Substitutions in a minibinder against a DUF2508 domain-containing protein

The surface covered by the binder lay along two helices and their connecting loop in a DUF2508 domain-containing protein from Eubacteriaceae. Leucine, alanine and aromatic side chains made much of this face nonpolar, while acidic residues clustered in and just beyond the loop. All structures and binding outcomes described here came from computation, not from measurement.

Target sequence: MKMTEYIQESNGIENRKKQWKEVLKTISKKTAEQLERERIRQEEKDFVQLINQAKEDWKNAQIYFEEVTDPDLIELAIYQMEAAKVFYMYLLKEAKRKGISA

Starting binder sequence: DKDKDSKSDEELREELRELAKGYFELLDRLDDPGDEADIAAFIKGLIEATKKLIDAVKKSAKKKGAPTSIAKIMIAYLENQLPALEELLASSQ

The two are predicted to dock like this:
């Protein structure tokens, strides 16, 4: 076995290791990008759930205001209805600012 | 025995009104907190106002013996607002 062939074979092995390392780095980068996109998608779903809950809370607060008879709770029901409306509207504005379709 | 103190009842009603008003005024400013430089501190204050209101509604219901179904629903709404506000706090930092 010539010294030249041994050096060429050693260089060939090292080139394959370098190529394999670059392949693994590329795969790891794509996996990280995919995980980041999944994280963002989950955060958007969570925020949409907040909006949907706030919408239902406002609807229910209007119903509960119609049913309240306890004089201690009448003003609370009014403020709770108005607060639920404001919170829902705020979340819609935040969704628009964040680019979330809700 | 539960209904003997009508003046205490009126004082409790006034306390509930003031706490509910404070809660709403803080929440209404969420989109534009004015001179508040620290949005996280503002949201923390809103969380504390919500907790105080919950406690006051529970105390009023307990004094009357048992909460009505409407009082339970109002308390549940306020308690559910706490996780929503905590999520907003986390996203503000």

The binder had 93 residues and met the target mainly through helices 1 and 3, with a smaller contribution from helix 2. Each variant carried one substitution and was compared with the reference, meaning the best design so far, initially the starting sequence.

Binder Ala71 to Thr, in helix 3, weakened predicted binding. Alanine had only grazed target Leu73, and the variant could not be placed reliably on the target. Threonine's branched side chain is bulkier and less suited to a helix, either of which may have mattered.

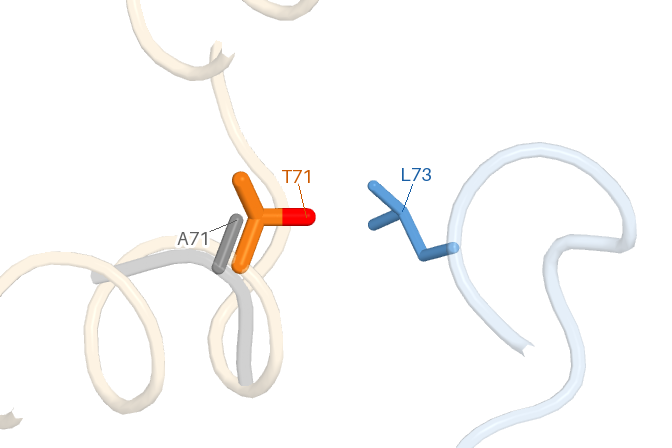
Binder Ala71 to Thr beside target Leu73, with the old side chain in gray, the new one in orange and the target residue in blue. In every panel, a dashed line is a polar contact in that particular model; the text follows the consensus of the predictions, so the two can differ.

Predicted binding was much weaker with binder Asp9 to Asn, in helix 1. The aspartate had made only marginal contact with target Asp72, and its neutral counterpart yielded no dependable complex. Removing a negative charge near another might have seemed helpful, so the contacts did not explain the loss.

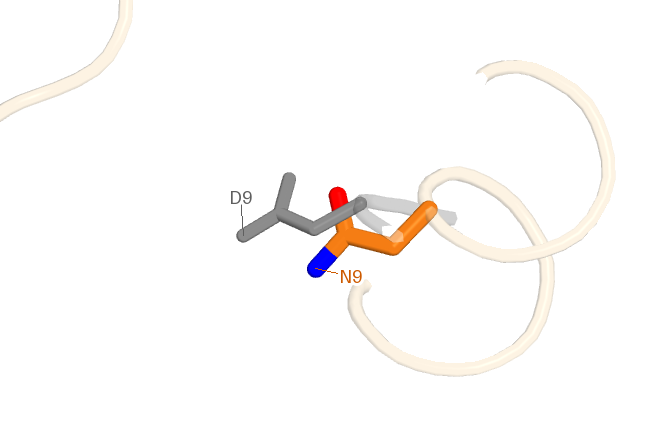
Binder Asp9 to Asn, overlaid on the reference pose, with no target residue near enough to draw.

Changing binder Arg17 to Pro, also in helix 1, made predicted binding far weaker. Arginine had rested against target Glu75 and formed a salt bridge with it. The variant's binding mode was uncertain, but proline cannot supply that charge, and its lack of a backbone NH could also have disrupted the helix.

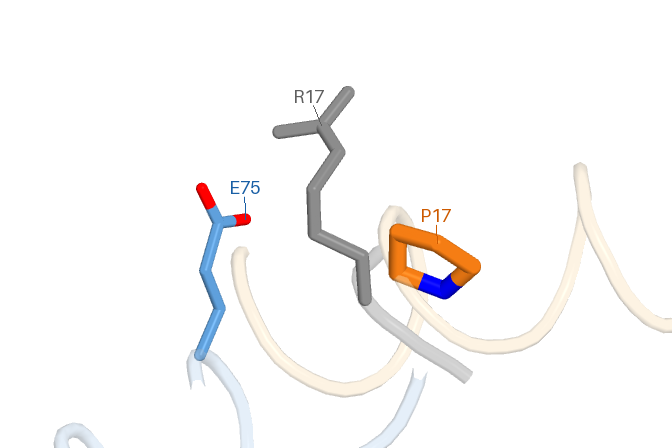
Binder Arg17 to Pro, shown with target Glu75.

Binder Asp9 to Pro gave much weaker predicted binding. No trustworthy arrangement of the two chains emerged, and the original glancing contact with target Asp72 offered little explanation. An effect on the binder's own first helix was possible.

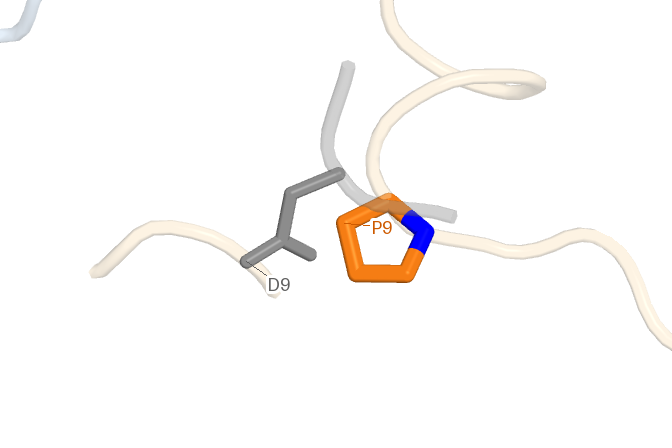
Binder Asp9 to Pro, superimposed on the reference pose, with no target residue within drawing range.

With binder Arg17 to Glu, predicted binding was far weaker. The substitution put a negative charge where the salt bridge to target Glu75 had been, and the complex was not modelled with confidence. Glutamate suits helices well, so this result and the proline result together suggested that losing arginine's pairing with the acidic surface was the shared problem.

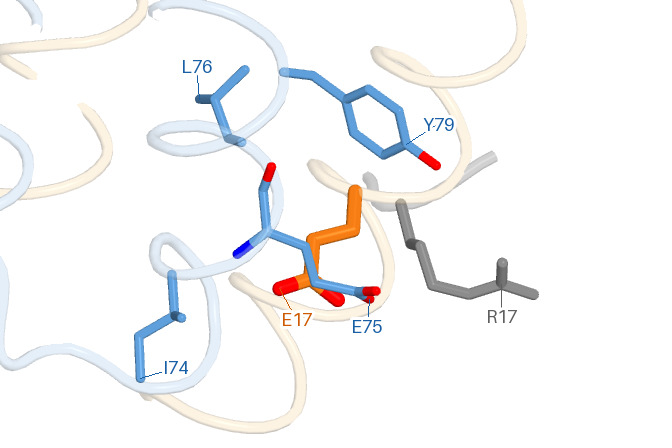
Binder Arg17 to Glu, overlaid on the reference pose near target Ile74, Glu75, Leu76 and Tyr79.

Binder Leu30 to Phe, toward the end of helix 1, weakened predicted binding greatly. Leucine had nestled against target Phe87 and Tyr90, whereas the variant had no reliable placement. Both side chains are hydrophobic, so the larger, rigid ring may have been a poor match in shape.

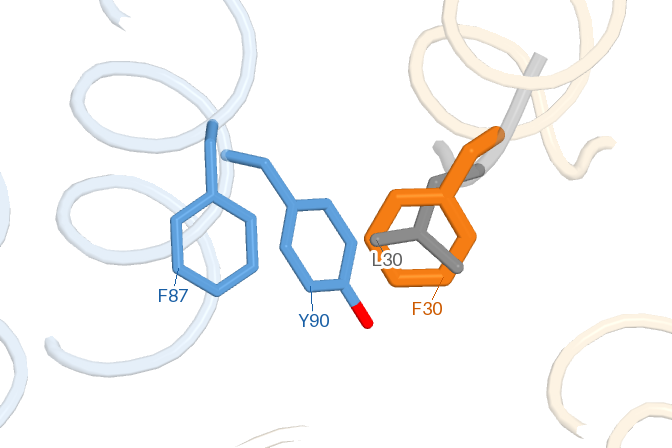
Binder Leu30 to Phe, laid over the reference pose beside target Phe87 and Tyr90.

Much weaker predicted binding followed binder Asp9 to Ser. The variant's position on the target was unresolved, and aspartate's faint contact with target Asp72 again gave no explanation. Asparagine, proline and serine all removed a negative charge near the start of helix 1, where such a charge can be stabilizing, so the aspartate may have served the binder's own fold.

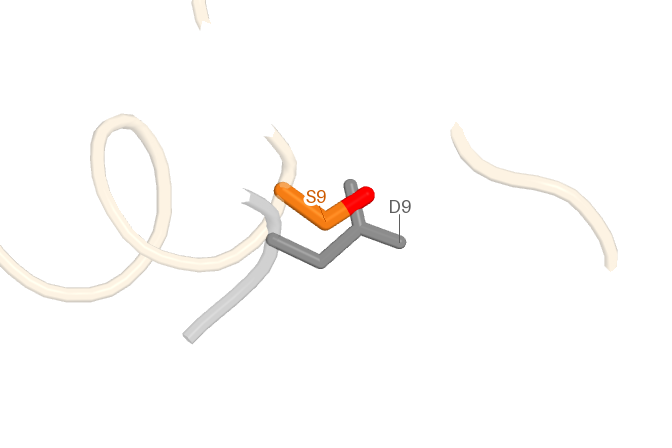
Binder Asp9 to Ser, placed on the reference pose, with no target residue close enough to appear.

For binder Phe24 to Ile, in helix 1, binding was predicted to be far weaker. The ring had lain across target Tyr79, Glu82 and Ala83, and no convincing complex was obtained without it. The shorter, branched isoleucine probably could not cover the same stretch of helix. The starting design remained the reference.

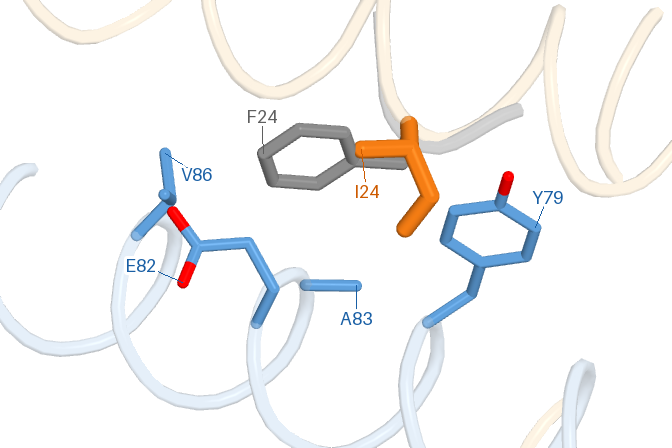
Binder Phe24 to Ile among target Tyr79, Glu82, Ala83 and Val86.

Binder Ile70 to Gln, in helix 3, made predicted binding much stronger. Isoleucine had simply leaned on Val68 in the target's loop. Glutamine kept that contact and formed hydrogen bonds to the backbone of target Glu67, Thr69 and Asp70 and to the Thr69 side chain, while its own backbone bonded to target Tyr64. Loops often leave backbone groups available, which likely made an amide a better partner than a hydrocarbon.

Elsewhere, binder Gln81 gained a hydrogen bond to target Asp57, binder Leu88 reached target Leu50, and binder Met74 exchanged target Leu73 for Tyr64. Binder Leu30 and Val57 lost contact with target Phe87 and Leu76, respectively. This variant became the reference.

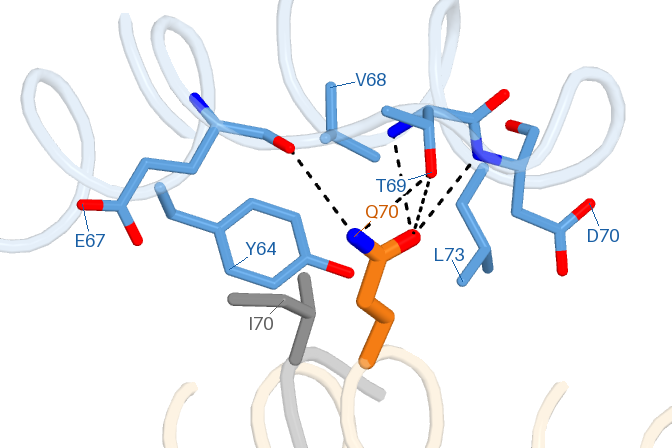
Binder Ile70 to Gln with target Tyr64, Glu67, Val68, Thr69, Asp70 and Leu73.

Predicted binding became weaker with binder Gln81 to Ser, farther along helix 3. Glutamine's hydrogen bond to target Asp57 disappeared, and serine found no lasting partner on the target, presumably because it was too short to span the gap. Binder Leu88 also lost contact with target Leu50.

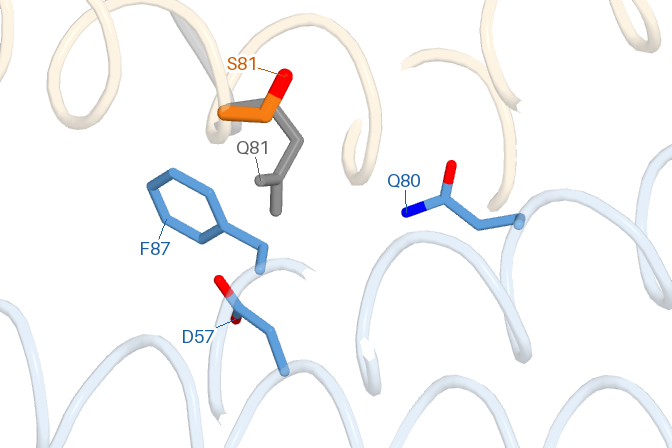
Binder Gln81 to Ser, shown with target Asp57, Gln80 and Phe87.

Binder Ala84 to Asn, in helix 3, yielded stronger predicted binding. Asparagine preserved alanine's contact with target Phe87, extended to target Leu50 and formed a hydrogen bond with target Asp57. A small amide appeared to suit this boundary between nonpolar and acidic surface, even though binder Leu27 lost target Val86 and binder Leu88 lost target Leu50 and Leu91. Asn84 joined Gln70 in the reference.

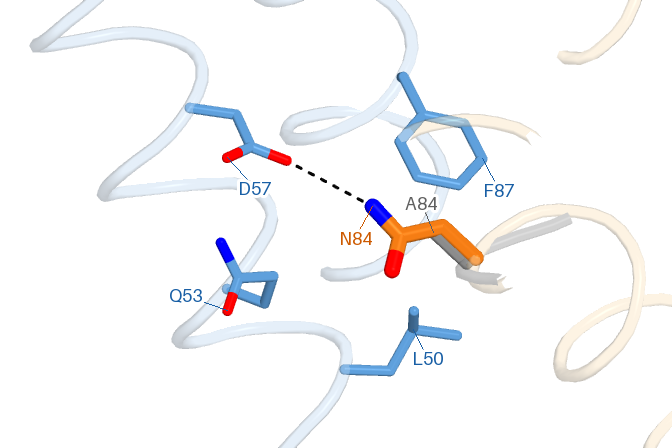
Binder Ala84 to Asn among target Leu50, Gln53, Asp57 and Phe87.

On this reference, binder Ala71 to Thr left predicted binding far weaker. Alanine had brushed target Tyr64 and Leu73, and threonine sat just as lightly against target Asp70 and Leu73. So small a contact change did not account for the loss. The setback in both backgrounds was consistent with branching disturbing helix 3 near the target's loop.

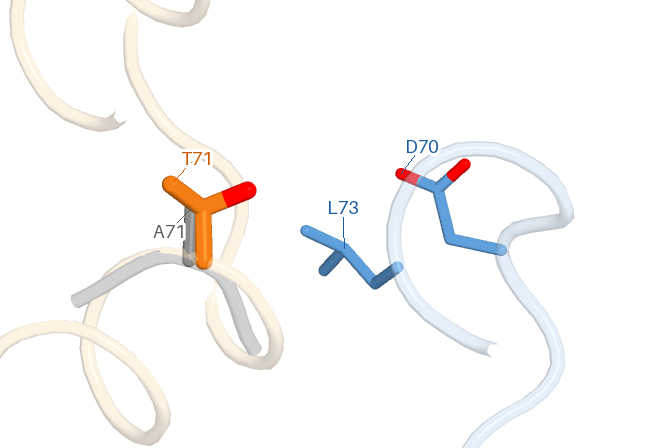
Binder Ala71 to Thr beside target Asp70 and Leu73.

Predicted binding was essentially unchanged by binder Lys21 to His, in helix 1. Histidine lay against target Tyr79 as lysine had, suggesting that either side chain could provide this packing. New contacts from binder Leu27 to target Val86 and binder Leu88 to target Leu91, plus a hydrogen bond from binder Ser91 to target Lys98, brought no clear benefit. The reference kept Lys21.

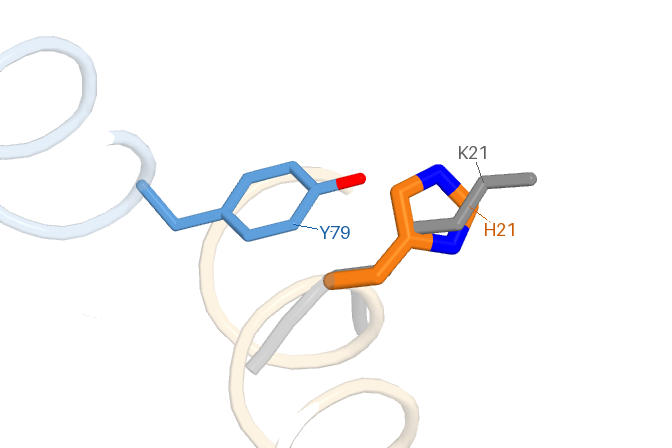
Binder Lys21 to His next to target Tyr79.

Binder Met74 to Phe, in helix 3, resulted in much weaker predicted binding. Methionine had fitted among target Tyr64, Leu76, Ala77 and Gln80, and phenylalanine retained all but Ala77. Target Leu76 lost binder Leu53 and gained binder Leu16, while binder Leu88 picked up target Leu91. A flexible chain probably entered this recess in a way that a rigid ring could not without shifting its neighbours.

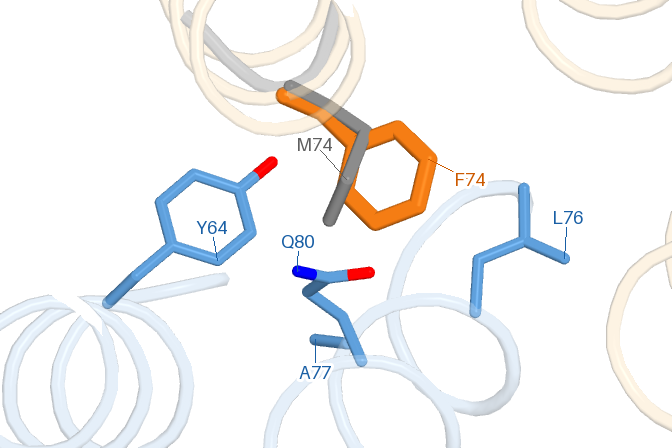
Binder Met74 to Phe among target Tyr64, Leu76, Ala77 and Gln80.

The variant with binder Leu30 to Trp was predicted to bind far more weakly. Tryptophan contacted target Tyr90, as leucine had, but binder Asn84 lost both its hydrogen bond to target Asp57 and its contact with target Phe87, and binder Leu53 parted from target Leu76. Added packing of binder Gln70 against target Tyr64 and binder Leu88 against target Leu50 did not compensate. As with phenylalanine here, aromatic bulk may have kept the binder from seating properly.

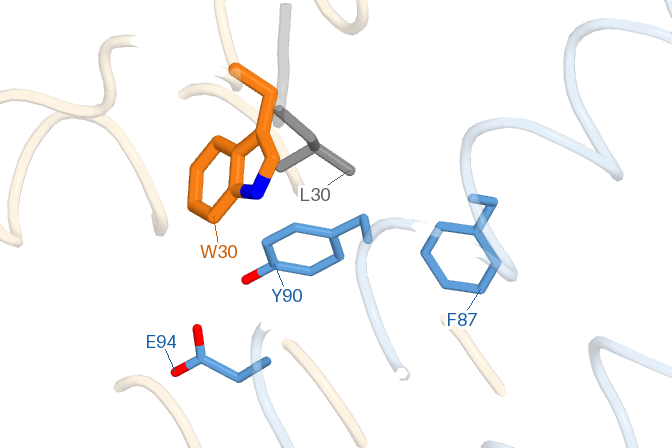
Binder Leu30 to Trp with target Phe87, Tyr90 and Glu94.

Changing binder Tyr77 to Leu, in helix 3, strengthened predicted binding. Tyrosine had contacted target Asp57, Asn60 and Ala61 and formed a hydrogen bond to the Asp57 backbone. Leucine instead settled against target Asn60, Tyr64 and Gln80. Binder Ser91 gained a hydrogen bond to target Lys98, while binder Gln70 lost its bond to the backbone of target Glu67. The fit of a compact, helix-favoring side chain may have outweighed the lost hydrogen bonds, and the substitution was kept.

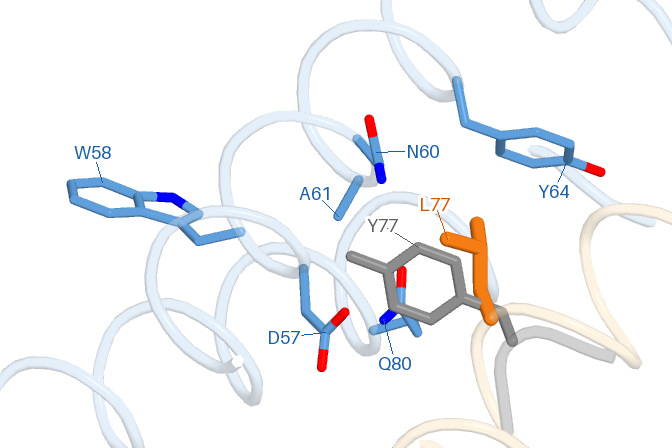
Binder Tyr77 to Leu among target Asp57, Trp58, Asn60, Ala61, Tyr64 and Gln80.

The best design overall combined Ile70 to Gln, Tyr77 to Leu and Ala84 to Asn, all in binder helix 3. Its interface was modelled with confidence, and its predicted binding was much stronger than that of the starting design.

Final binder sequence: DKDKDSKSDEELREELRELAKGYFELLDRLDDPGDEADIAAFIKGLIEATKKLIDAVKKSAKKKGAPTSQAKIMIALLENQLPNLEELLASSQ

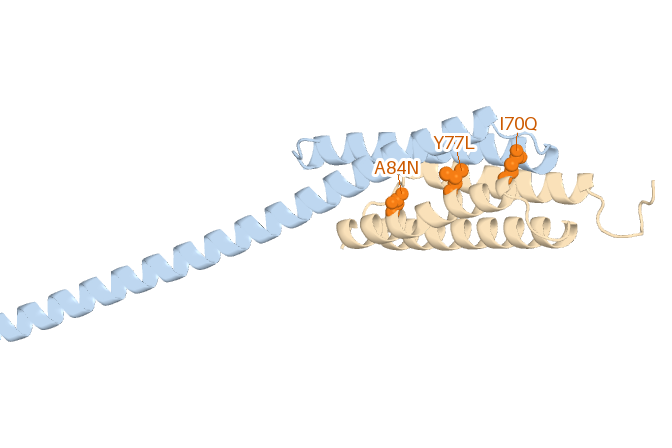
The whole final complex, with the target in pale blue, the binder in pale orange and the side chains that differ from the start as orange spheres.

Along binder helix 3, the predictions favored amides facing the target's polar groups: Gln70 at the target's loop, and Gln81 and Asn84 near target Asp57 and Phe87. Between them, they favored nonaromatic hydrophobic side chains, with flexible binder Met74 reaching target Ala77 and binder Leu77 beside target Tyr64. Along helix 1, they favored positively charged binder Arg17 opposite target Glu75, the ring of binder Phe24 across target Tyr79 and Ala83, and moderately sized binder Leu30 against target Phe87 and Tyr90. Binder position 21 accepted either lysine or histidine.

The binder changes that the predictions argued against were aromatic bulk at positions 30 and 74, proline or glutamate at 17, isoleucine at 24, threonine at 71 and serine at 81. They also favored keeping binder Asp9, which, like binder Ala71, was sensitive to substitution despite having almost no contact with the target.